An arginine in a loop, with acidic side chains nearby, is the most distinctive residue of this site on a TusA-related sulfurtransferase from Clostridium gasigenes. The binder is an antibody Fv. Its structures and all effects on binding come from computer prediction, and none has been measured.

Target sequence: MILIDGRGLSCPQPVVLTKKGLVEDKKGIDILVDCNTAKQNIIRYCEGVGYKVTIESKDEDILLKIRK

Starting design: VH: QVQLVESGGGLVQPGGSLRLSCAASGFTFSNYGMSWVRQAPGKGLEWVSAIRHNGRTTYYADSVKGRFTISRDNSKNTLYLQMNSLRAEDTAVYYCARQGGLLYYIFGSDVWGQGTLVTVSS VL: QSALTQPASVSGSPGQSITISCTGTSSDFGSPSIVSWYQQHPGKAPKLMIYGVSRRPSGVSNRFSGSKSGNTASLTISGLQAGDEADYYCSSYNFKRDRVVFGTGTKVEIK

Computed backbone of the complex, before any changes:
Amino acid sequence: MILIDGRGLSCPQPVVLTKKGLVEDKKGIDILVDCNTAKQNIIRYCEGVGYKVTIESKDEDILLKIRK
Amino acid sequence: QVQLVESGGGLVQPGGSLRLSCAASGFTFSNYGMSWVRQAPGKGLEWVSAIRHNGRTTYYADSVKGRFTISRDNSKNTLYLQMNSLRAEDTAVYYCARQGGLLYYIFGSDVWGQGTLVTVSS
Amino acid sequence: QSALTQPASVSGSPGQSITISCTGTSSDFGSPSIVSWYQQHPGKAPKLMIYGVSRRPSGVSNRFSGSKSGNTASLTISGLQAGDEADYYCSSYNFKRDRVVFGTGTKVEIK
């Protein structure tokens, strides 16, 4: 499973990395972000292309687990 | 051509201080998290500390917390470890390692230096 | 912070397959369970062999494979060769602890 560290990035970089990661592993990836805007944008993209997203949080960090 | 080179090791008495440096080359240093991993003579690997790509968040093993400070200077492509209040059990080879970064899909330490020896002895 | 448990040594004959275990707690293997494996020859720095439980970096032989079940990760080396004689360490990254823990290390011997 690919884990991408997208924390500290400004838009649209976390979504760009998510798209690139899903090209490399079509079954799914995990990505870390540190703001709600990045979280929401990734969820919207992934659900629009047929992936499910589950979320785990610790402090301000957000782990998005992206699966078919 | 990706390379990490540690320096600053040596012999020091208990209670003393040392500052280790790690010079990075051949990659965009500011895209990567970095770590220090140590290995006592004849022993296994022990994670010591890590720092995020932008230097704003740091992490420490319990055994060194409060005594060691990790930092980085992205303009000089250099990682540092300030070691204070050194103890005999800190004697080890200290490795600088590149963690998975912003543009990396690998989460593990994929580039390592050759290490610098720190000896804490009376 | 306890190290992950590995056997002290594993031995095999040339051409055989061996498996190295790496056992931790549910805290060590929480979500995500990011397991890496490192090979270290005497006097050398560690080399990343497996990341993300089962993925190989470019340039690492497909003779090396990784897996995980519950709180145990495994490294399998097939087609053992003399150059595989080294120490092997697992490591675990847990996002919620934001820490890396290494295993105790396993010496692989070719007999």
């Amino acid at each position: 499973m690919i884990l991408i560290d997208g924390r500290g990035l400004s838009c649209p970089q976390p979504v760009v990395l998510t798209k690139k990661g899903l090209v490399e592993d079509k079954k799914g990836i995990d990505i870390l972000v540190d703001c709600n805007t990045a979280k929401q944008n990734i969820i919207r993209y992934c659900e629009g292309v047929g992936y499910k997203v589950t979320i785990e949080s610790k402090d301000e960090d957000i782990l998005l687990k992206i699966r078919k | 051509q990706v390379q990490l080179v540690e320096s600053g090791g040596g012999l020091v008495q208990p209670g003393g201080s040392l500052r280790l440096s790690c010079a990075a080359s051949g990659f965009t240093f500011s895209n990567y998290g970095m770590s220090w991993v140590r290995q006592a003579p004849g022993k296994g690997l022990e994670w010591v500390s890590a720092i995020r790509h932008n230097g704003r968040t740091t992490y420490y093993a319990d055994s060194v917390k409060g005594r060691f400070t990790i930092s980085r200077d992205n303009s000089k492509n250099t990682l540092y470890l300030q070691m204070n209040s050194l103890r005999a059990e800190d004697t080890a080879v200290y490795y600088c390692a590149r963690q998975g970064g912003l543009l990396y899909y690998i989460f593990g330490s994929d580039v390592w230096g050759q290490g610098t020896l720190v000896t804490v002895s009376s | 912070q306890s190290a992950l448990t590995q056997p002290a040594s594993v031995s095999g004959s040339p051409g055989q397959s061996i498996t190295i275990s790496c056992t931790g707690t549910s805290s060590d293997f929480g979500s995500p369970s990011i397991v890496s494996w490192y090979q270290q020859h005497p006097g050398k720095a560690p080399k990343l062999m497996i990341y993300g439980v089962s993925r190989r970096p470019s340039g690492v032989s497909n003779r090396f494979s990784g897996s995980k079940s519950g709180n145990t990760a495994s490294l399998t080396i097939s087609g053992l060769q003399a150059g595989d004689e080294a120490d092997y360490y697992c490591s675990s990254y847990n996002f919620k602890r934001d820490r890396v823990v290494f295993g105790t290390g396993t010496k692989v011997e070719i007999k």

Numbering runs sequentially along each chain and follows no antibody scheme. Binder residues are marked VH or VL, and unmarked residues belong to the target.

The first candidate carries VH H53G, in CDR-H2, and is predicted to bind far more strongly than the starting design. With histidine here, the Fv has no reliable placement on the target. With glycine it docks, and VH Gly53 lies lightly against Gly8. Since glycine offers almost no contact of its own, the gain probably comes from removing bulk or freeing the backbone, so that the two loops can meet. The swap is carried forward.

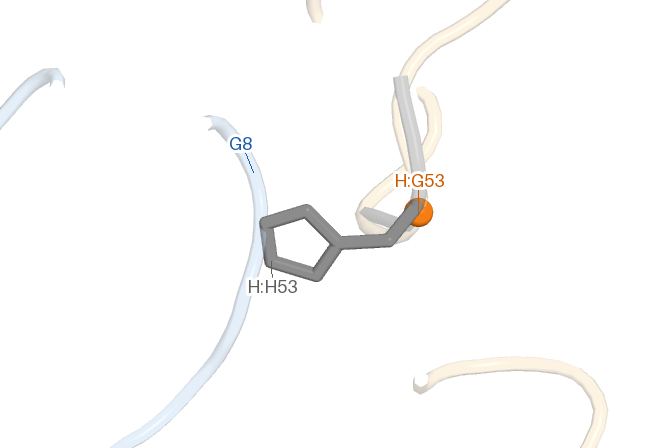
VH H53G beside Gly8, with the old binder laid onto the new pose; in the close-ups, the old side chain is gray, the new one orange and target residues blue. Only one of the repeated predictions is pictured each time, with dashes for its possible hydrogen bonds; the discussion ignores those that don't recur across predictions.

For the VH R52L candidate, predicted affinity declines steeply from the best design so far. VH Arg52, in CDR-H2, rests against Arg7 and Gly8 and forms salt bridges with Asp34 and Asp61, which presumably offset the positive charge of Arg7. Leucine is shorter and cannot pair with either carboxylate, and the Fv no longer docks convincingly.

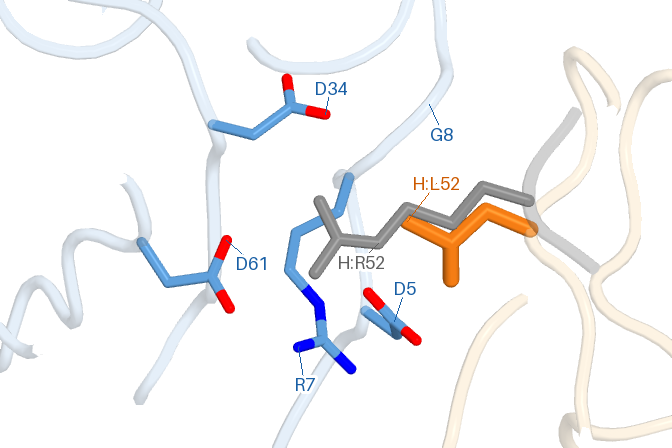
VH R52L with target residues Asp5, Arg7, Gly8, Asp34 and Asp61.

Together, VL Y51H and VL Y93V greatly decrease the predicted affinity. Framework residue VL Tyr51 hydrogen-bonds to Glu24, while VL Tyr93 in CDR-L3 lies against Leu3 and hydrogen-bonds to Arg7. Histidine has less reach than tyrosine, and valine has neither ring nor hydroxyl. No dependable pose remains, and either swap could be responsible.

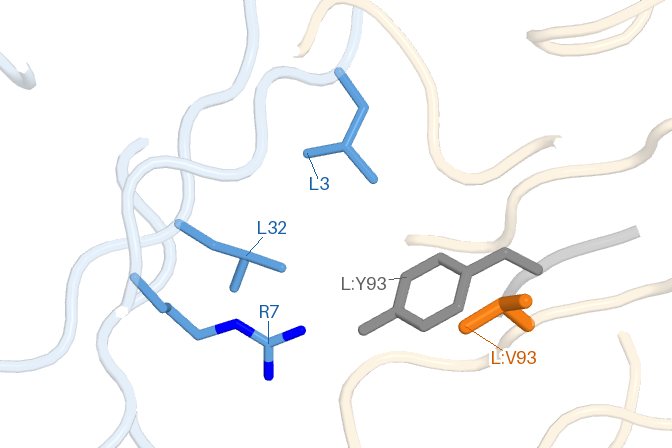
VL Y93V with target residues Leu3, Arg7 and Leu32.

With VL F95L in place, predicted binding stays about level. The phenylalanine, in CDR-L3, covers Leu32, Lys58, Asp61 and Leu63, whereas leucine keeps only Leu32. VH Phe107 gains contact with Leu3 as VL Tyr93 loses it, and VL Lys96 gives up its salt bridge to Glu56. A smaller hydrophobic side chain evidently suffices, but with no gain the phenylalanine stays.

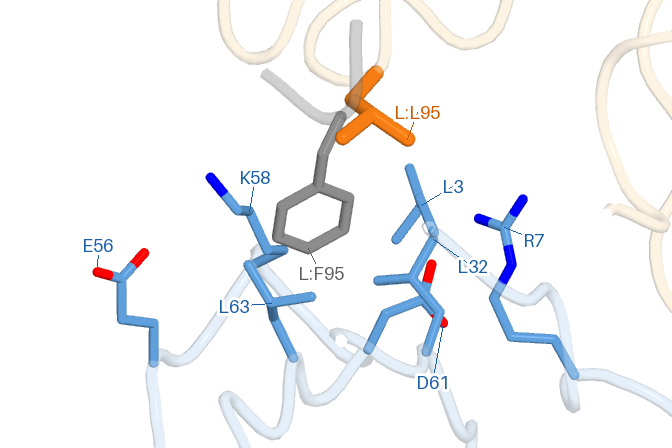
VL F95L with target residues Leu3, Arg7, Leu32, Glu56, Lys58, Asp61 and Leu63.

The candidate combining VH R52T and VH Y59H is a much weaker predicted binder than the best design so far. Again, no credible complex forms. VH Tyr59, also in CDR-H2, only grazes Arg7, whereas threonine cannot replace the salt bridges from VH Arg52 to Asp34 and Asp61. The leucine result makes position 52 the likelier cause, and suggests that a polar side chain alone is not enough.

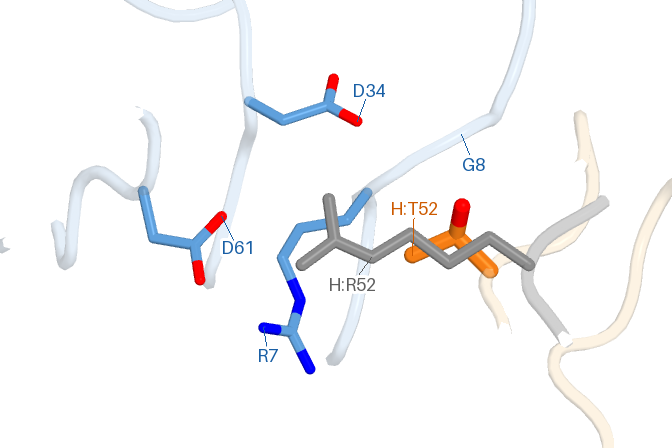
VH R52T with target residues Arg7, Gly8, Asp34 and Asp61.

Between VL D98E and the best design so far, the predicted advantage goes to the existing design. VL Asp98, in CDR-L3, forms a salt bridge with Arg7 despite lying near the negative Asp61. Glutamate keeps the unfavorable neighbor and loses the bridge, and contact with Leu3 again passes from VL Tyr93 to VH Phe107. The charge is unchanged, so the extra methylene seems to misplace the carboxylate.

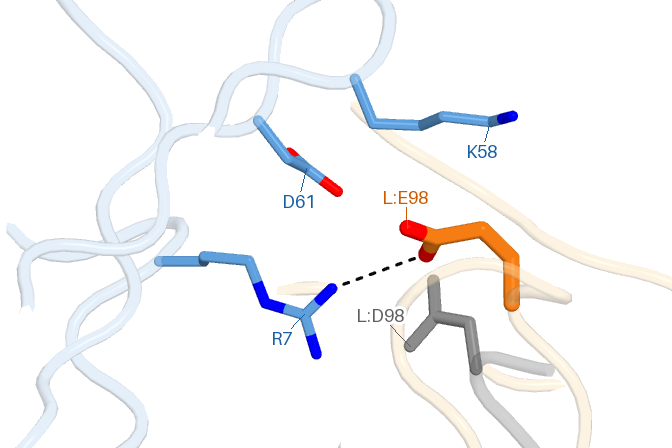
VL D98E with target residues Arg7, Lys58 and Asp61.

A candidate with VL P32L and VL R55T is predicted to bind more weakly than the best design so far. In CDR-L1, leucine meets Leu63 just as proline does. In CDR-L2, VL Arg55 lies against Ile2 and Glu24 and forms salt bridges with Glu24 and Asp25, while threonine makes no lasting contact. VL Ser31 gains a hydrogen bond to Glu56, but VH Asn31 leaves Gln13 and VH Arg52 leaves Gly8. The lost charge pairing is a plausible cause, although the swaps are not separated.

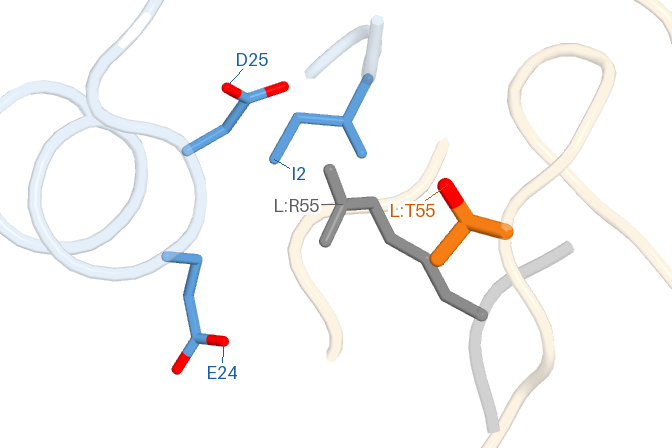
VL R55T with target residues Ile2, Glu24 and Asp25.

For the candidate with VH L102G and VL K96Y, predicted affinity improves. VH Leu102, in CDR-H3, only brushes Leu17 and Lys20, and glycine makes no sustained contact. In CDR-L3, VL Tyr96 hydrogen-bonds to Glu56 where lysine formed a salt bridge. The contacts do not readily explain the gain, which could reflect a freer CDR-H3 or a better fit for tyrosine. Both swaps enter the best design so far.

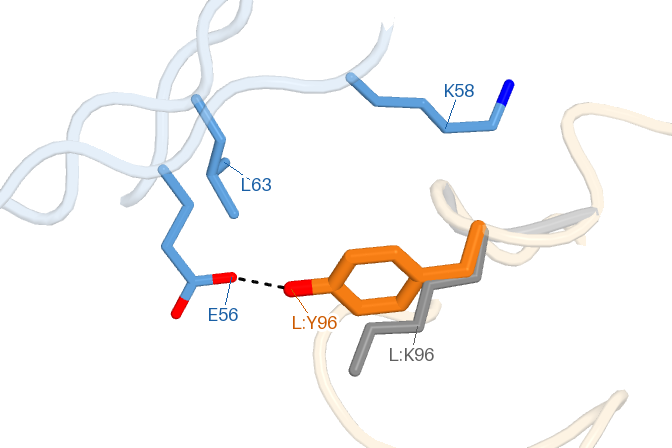
VL K96Y with target residues Glu56, Lys58 and Leu63.

The pair VH Y105R and VL D98I sharply decreases the predicted affinity. VH Tyr105, in CDR-H3, sits against Ile2, whereas arginine merely skims the hydrophobic Leu3, Ile4 and Leu17. VL Ile98 cannot form the salt bridge to Arg7 and lies loosely among charged residues. New contacts arise at Asp34 and Leu3, but VH Asn31 leaves Gln13, and hydrogen bonds from VH Asn54 to Gly8 and from VL Tyr51 to Glu24 disappear. Each swap appears mismatched to its surroundings, and their shares of the loss are unknown.

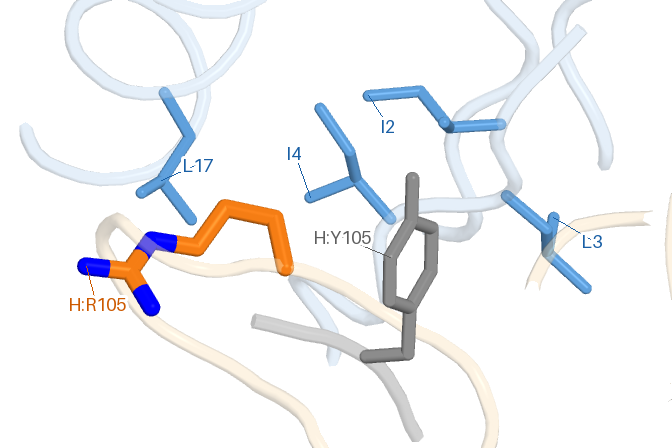
VH Y105R with target residues Ile2, Leu3, Ile4 and Leu17.

With VH I106A and VL V100T in place, predicted binding is essentially unchanged. Alanine loosens the contact that VH Ile106, in CDR-H3, makes with Leu3 and Asp5, while VL position 100 has no persistent contact in either form. VH Phe107 gains Leu3 and Leu32, and VL Ile34 closes on Leu3. This repacking may compensate both for the smaller side chain and for the lost bonds from VL Tyr51 and VL Arg55 to Glu24. Neither swap is kept.

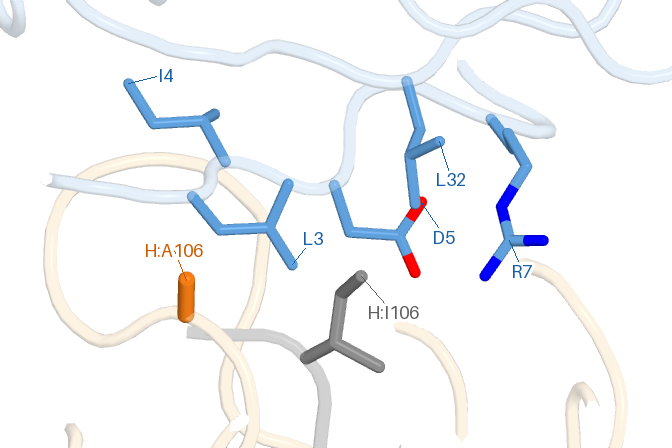
VH I106A with target residues Leu3, Ile4, Asp5, Arg7 and Leu32.

The candidate carrying VH L103Y and VL I34T is a stronger predicted binder than the best design so far. Neither new residue touches much. VH Tyr103 only grazes Lys20, where leucine lay against Lys20 and Glu24, and VL Thr34 remains marginal at Leu3. However, VH Tyr105 now settles against Ile4 and Lys20, and VH Phe107 against Leu3. The benefit may therefore be indirect, through better seating of these CDR-H3 rings. Both swaps are carried forward.

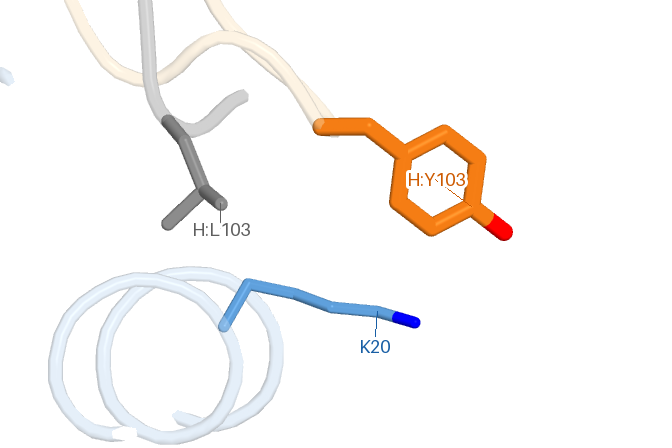
VH L103Y beside target residue Lys20, with the old binder laid onto the new pose.

Comparing VL D98S with the best design so far, the prediction favors the existing design by a wide margin. Serine hydrogen-bonds to Lys58 and removes the repulsion with Asp61, but forfeits the salt bridge to Arg7. VH Tyr105 also loses a hydrogen bond to Glu24. Aspartate, glutamate, isoleucine and serine have now occupied this position, and only aspartate forms the bridge, which appears to be worth more than the repulsion costs.

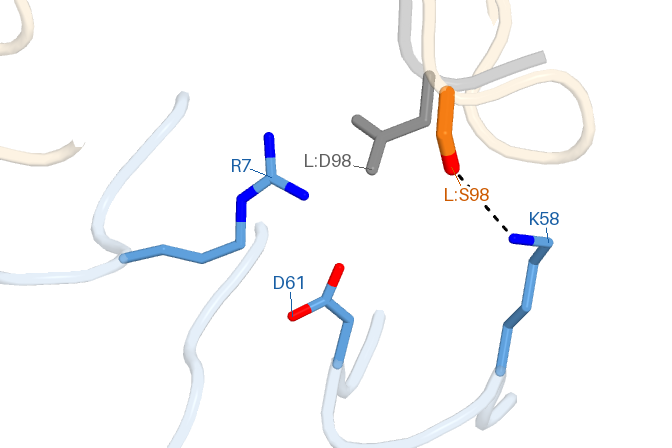
VL D98S with target residues Arg7, Lys58 and Asp61.

A candidate with VH Y59H and VL Y96N is predicted to bind less strongly than the best design so far. VH His59 loses the faint contact with Arg7, and the shorter VL Asn96 trades the hydrogen bond to Glu56 for a backbone-mediated one with Lys58. VH Tyr105 gains a backbone hydrogen bond with Asp5 but leaves Ile4, Lys20 and Glu24, and VL Thr34 moves against Leu3. Neither swap can be singled out. The Fv still docks with VH His59, which supports blaming VH R52T for the earlier loss of pose.

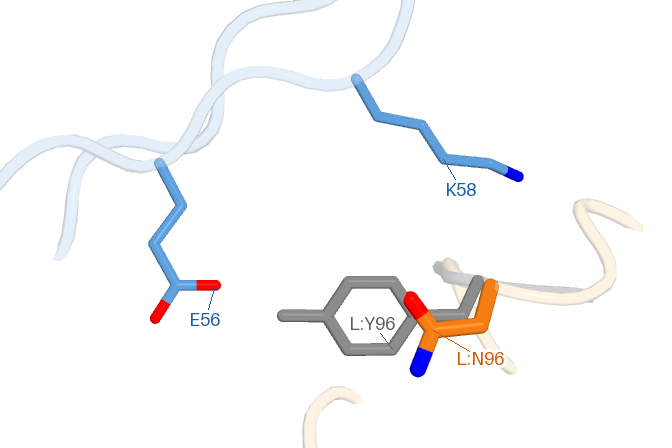
VL Y96N with target residues Glu56 and Lys58.

For VH G53K, predicted affinity drops a long way. Lysine makes more local contact than glycine, lying against Gly8 and hydrogen-bonding to its backbone, but the pose shifts. VL Asp98 gains a salt bridge with Lys58, while VH Asn31 leaves Gln13, VH Arg52 leaves Gly8, and the backbone hydrogen bond between VH Asn54 and Gly8 breaks. As with histidine, a large side chain here seems to prevent the close approach that its neighbors need.

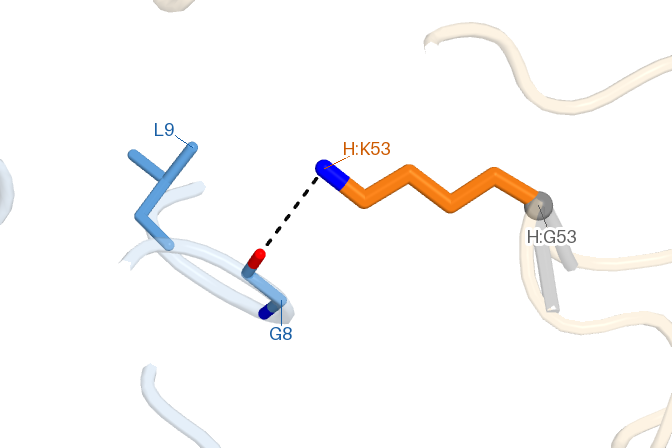
VH G53K with target residues Gly8 and Leu9, with the old binder laid onto the new pose.

The combination of VH Y104E and VL R55K decreases the predicted affinity. VH Tyr104, in CDR-H3, has no regular contact, and glutamate brings a charge to the edge of the hydrophobic Leu17. VL Lys55 still lies against Ile2 and Glu24 but forms neither of arginine's salt bridges. The broader guanidinium group may be better suited to spanning Glu24 and Asp25, though the glutamate could also contribute to the decline.

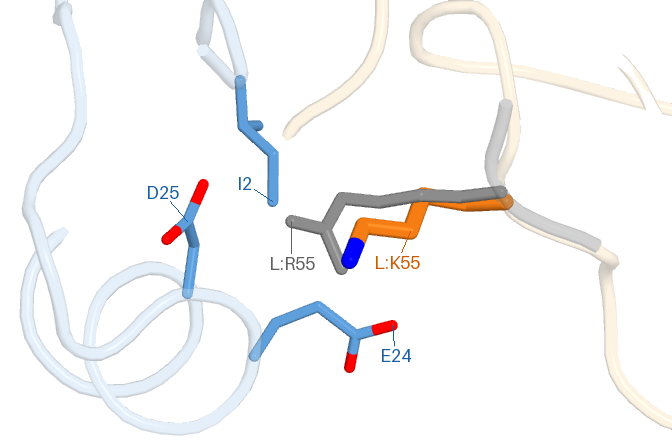
VL R55K with target residues Ile2, Glu24 and Asp25.

The best design overall carries VH H53G, L102G and L103Y with VL I34T and K96Y. It is predicted to bind far better than the starting design, and its modelled interface is moderately confident.

Final design: VH: QVQLVESGGGLVQPGGSLRLSCAASGFTFSNYGMSWVRQAPGKGLEWVSAIRGNGRTTYYADSVKGRFTISRDNSKNTLYLQMNSLRAEDTAVYYCARQGGGYYYIFGSDVWGQGTLVTVSS VL: QSALTQPASVSGSPGQSITISCTGTSSDFGSPSTVSWYQQHPGKAPKLMIYGVSRRPSGVSNRFSGSKSGNTASLTISGLQAGDEADYYCSSYNFYRDRVVFGTGTKVEIK

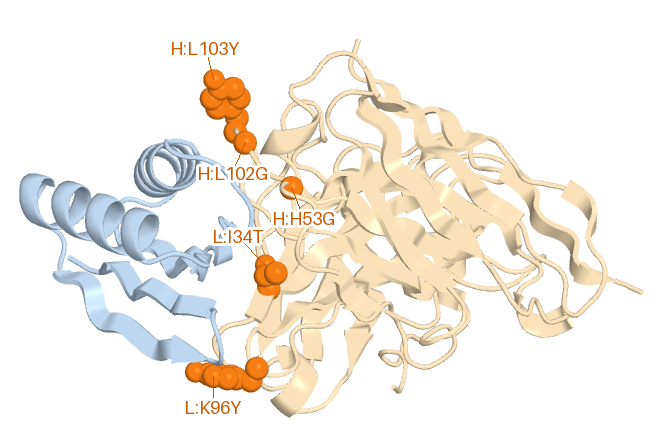
The final complex, with the target in pale blue, the binder in pale orange and side chains that differ from the start as orange spheres.

The predictions favor, above all, a close and charge-matched fit around Arg7 and Gly8. This calls for arginine at VH 52 to pair with Asp34 and Asp61, aspartate at VL 98 to pair with Arg7, and glycine at VH 53, leaving VH Asn54 free to bond with the Gly8 backbone. Uncharged replacements at VH 52, bulk at VH 53, and even glutamate at VL 98 are best avoided.

The hydrophobic surface of Ile2, Leu3, Ile4, Leu32 and Leu63 is covered mainly by the rings of VH Tyr105, VH Phe107, VL Tyr93 and VL Phe95, with some tolerance for smaller side chains at VL 95 and VH 106. On evidence from paired swaps only, the predictions also favor arginine at VL 55 facing Glu24 and Asp25, tyrosines at VL 51 and VL 96 reaching Glu24 and Glu56, and no added charge at VH 104 or VH 105. A new local contact is no reason to keep a swap that displaces the residues carrying the interface.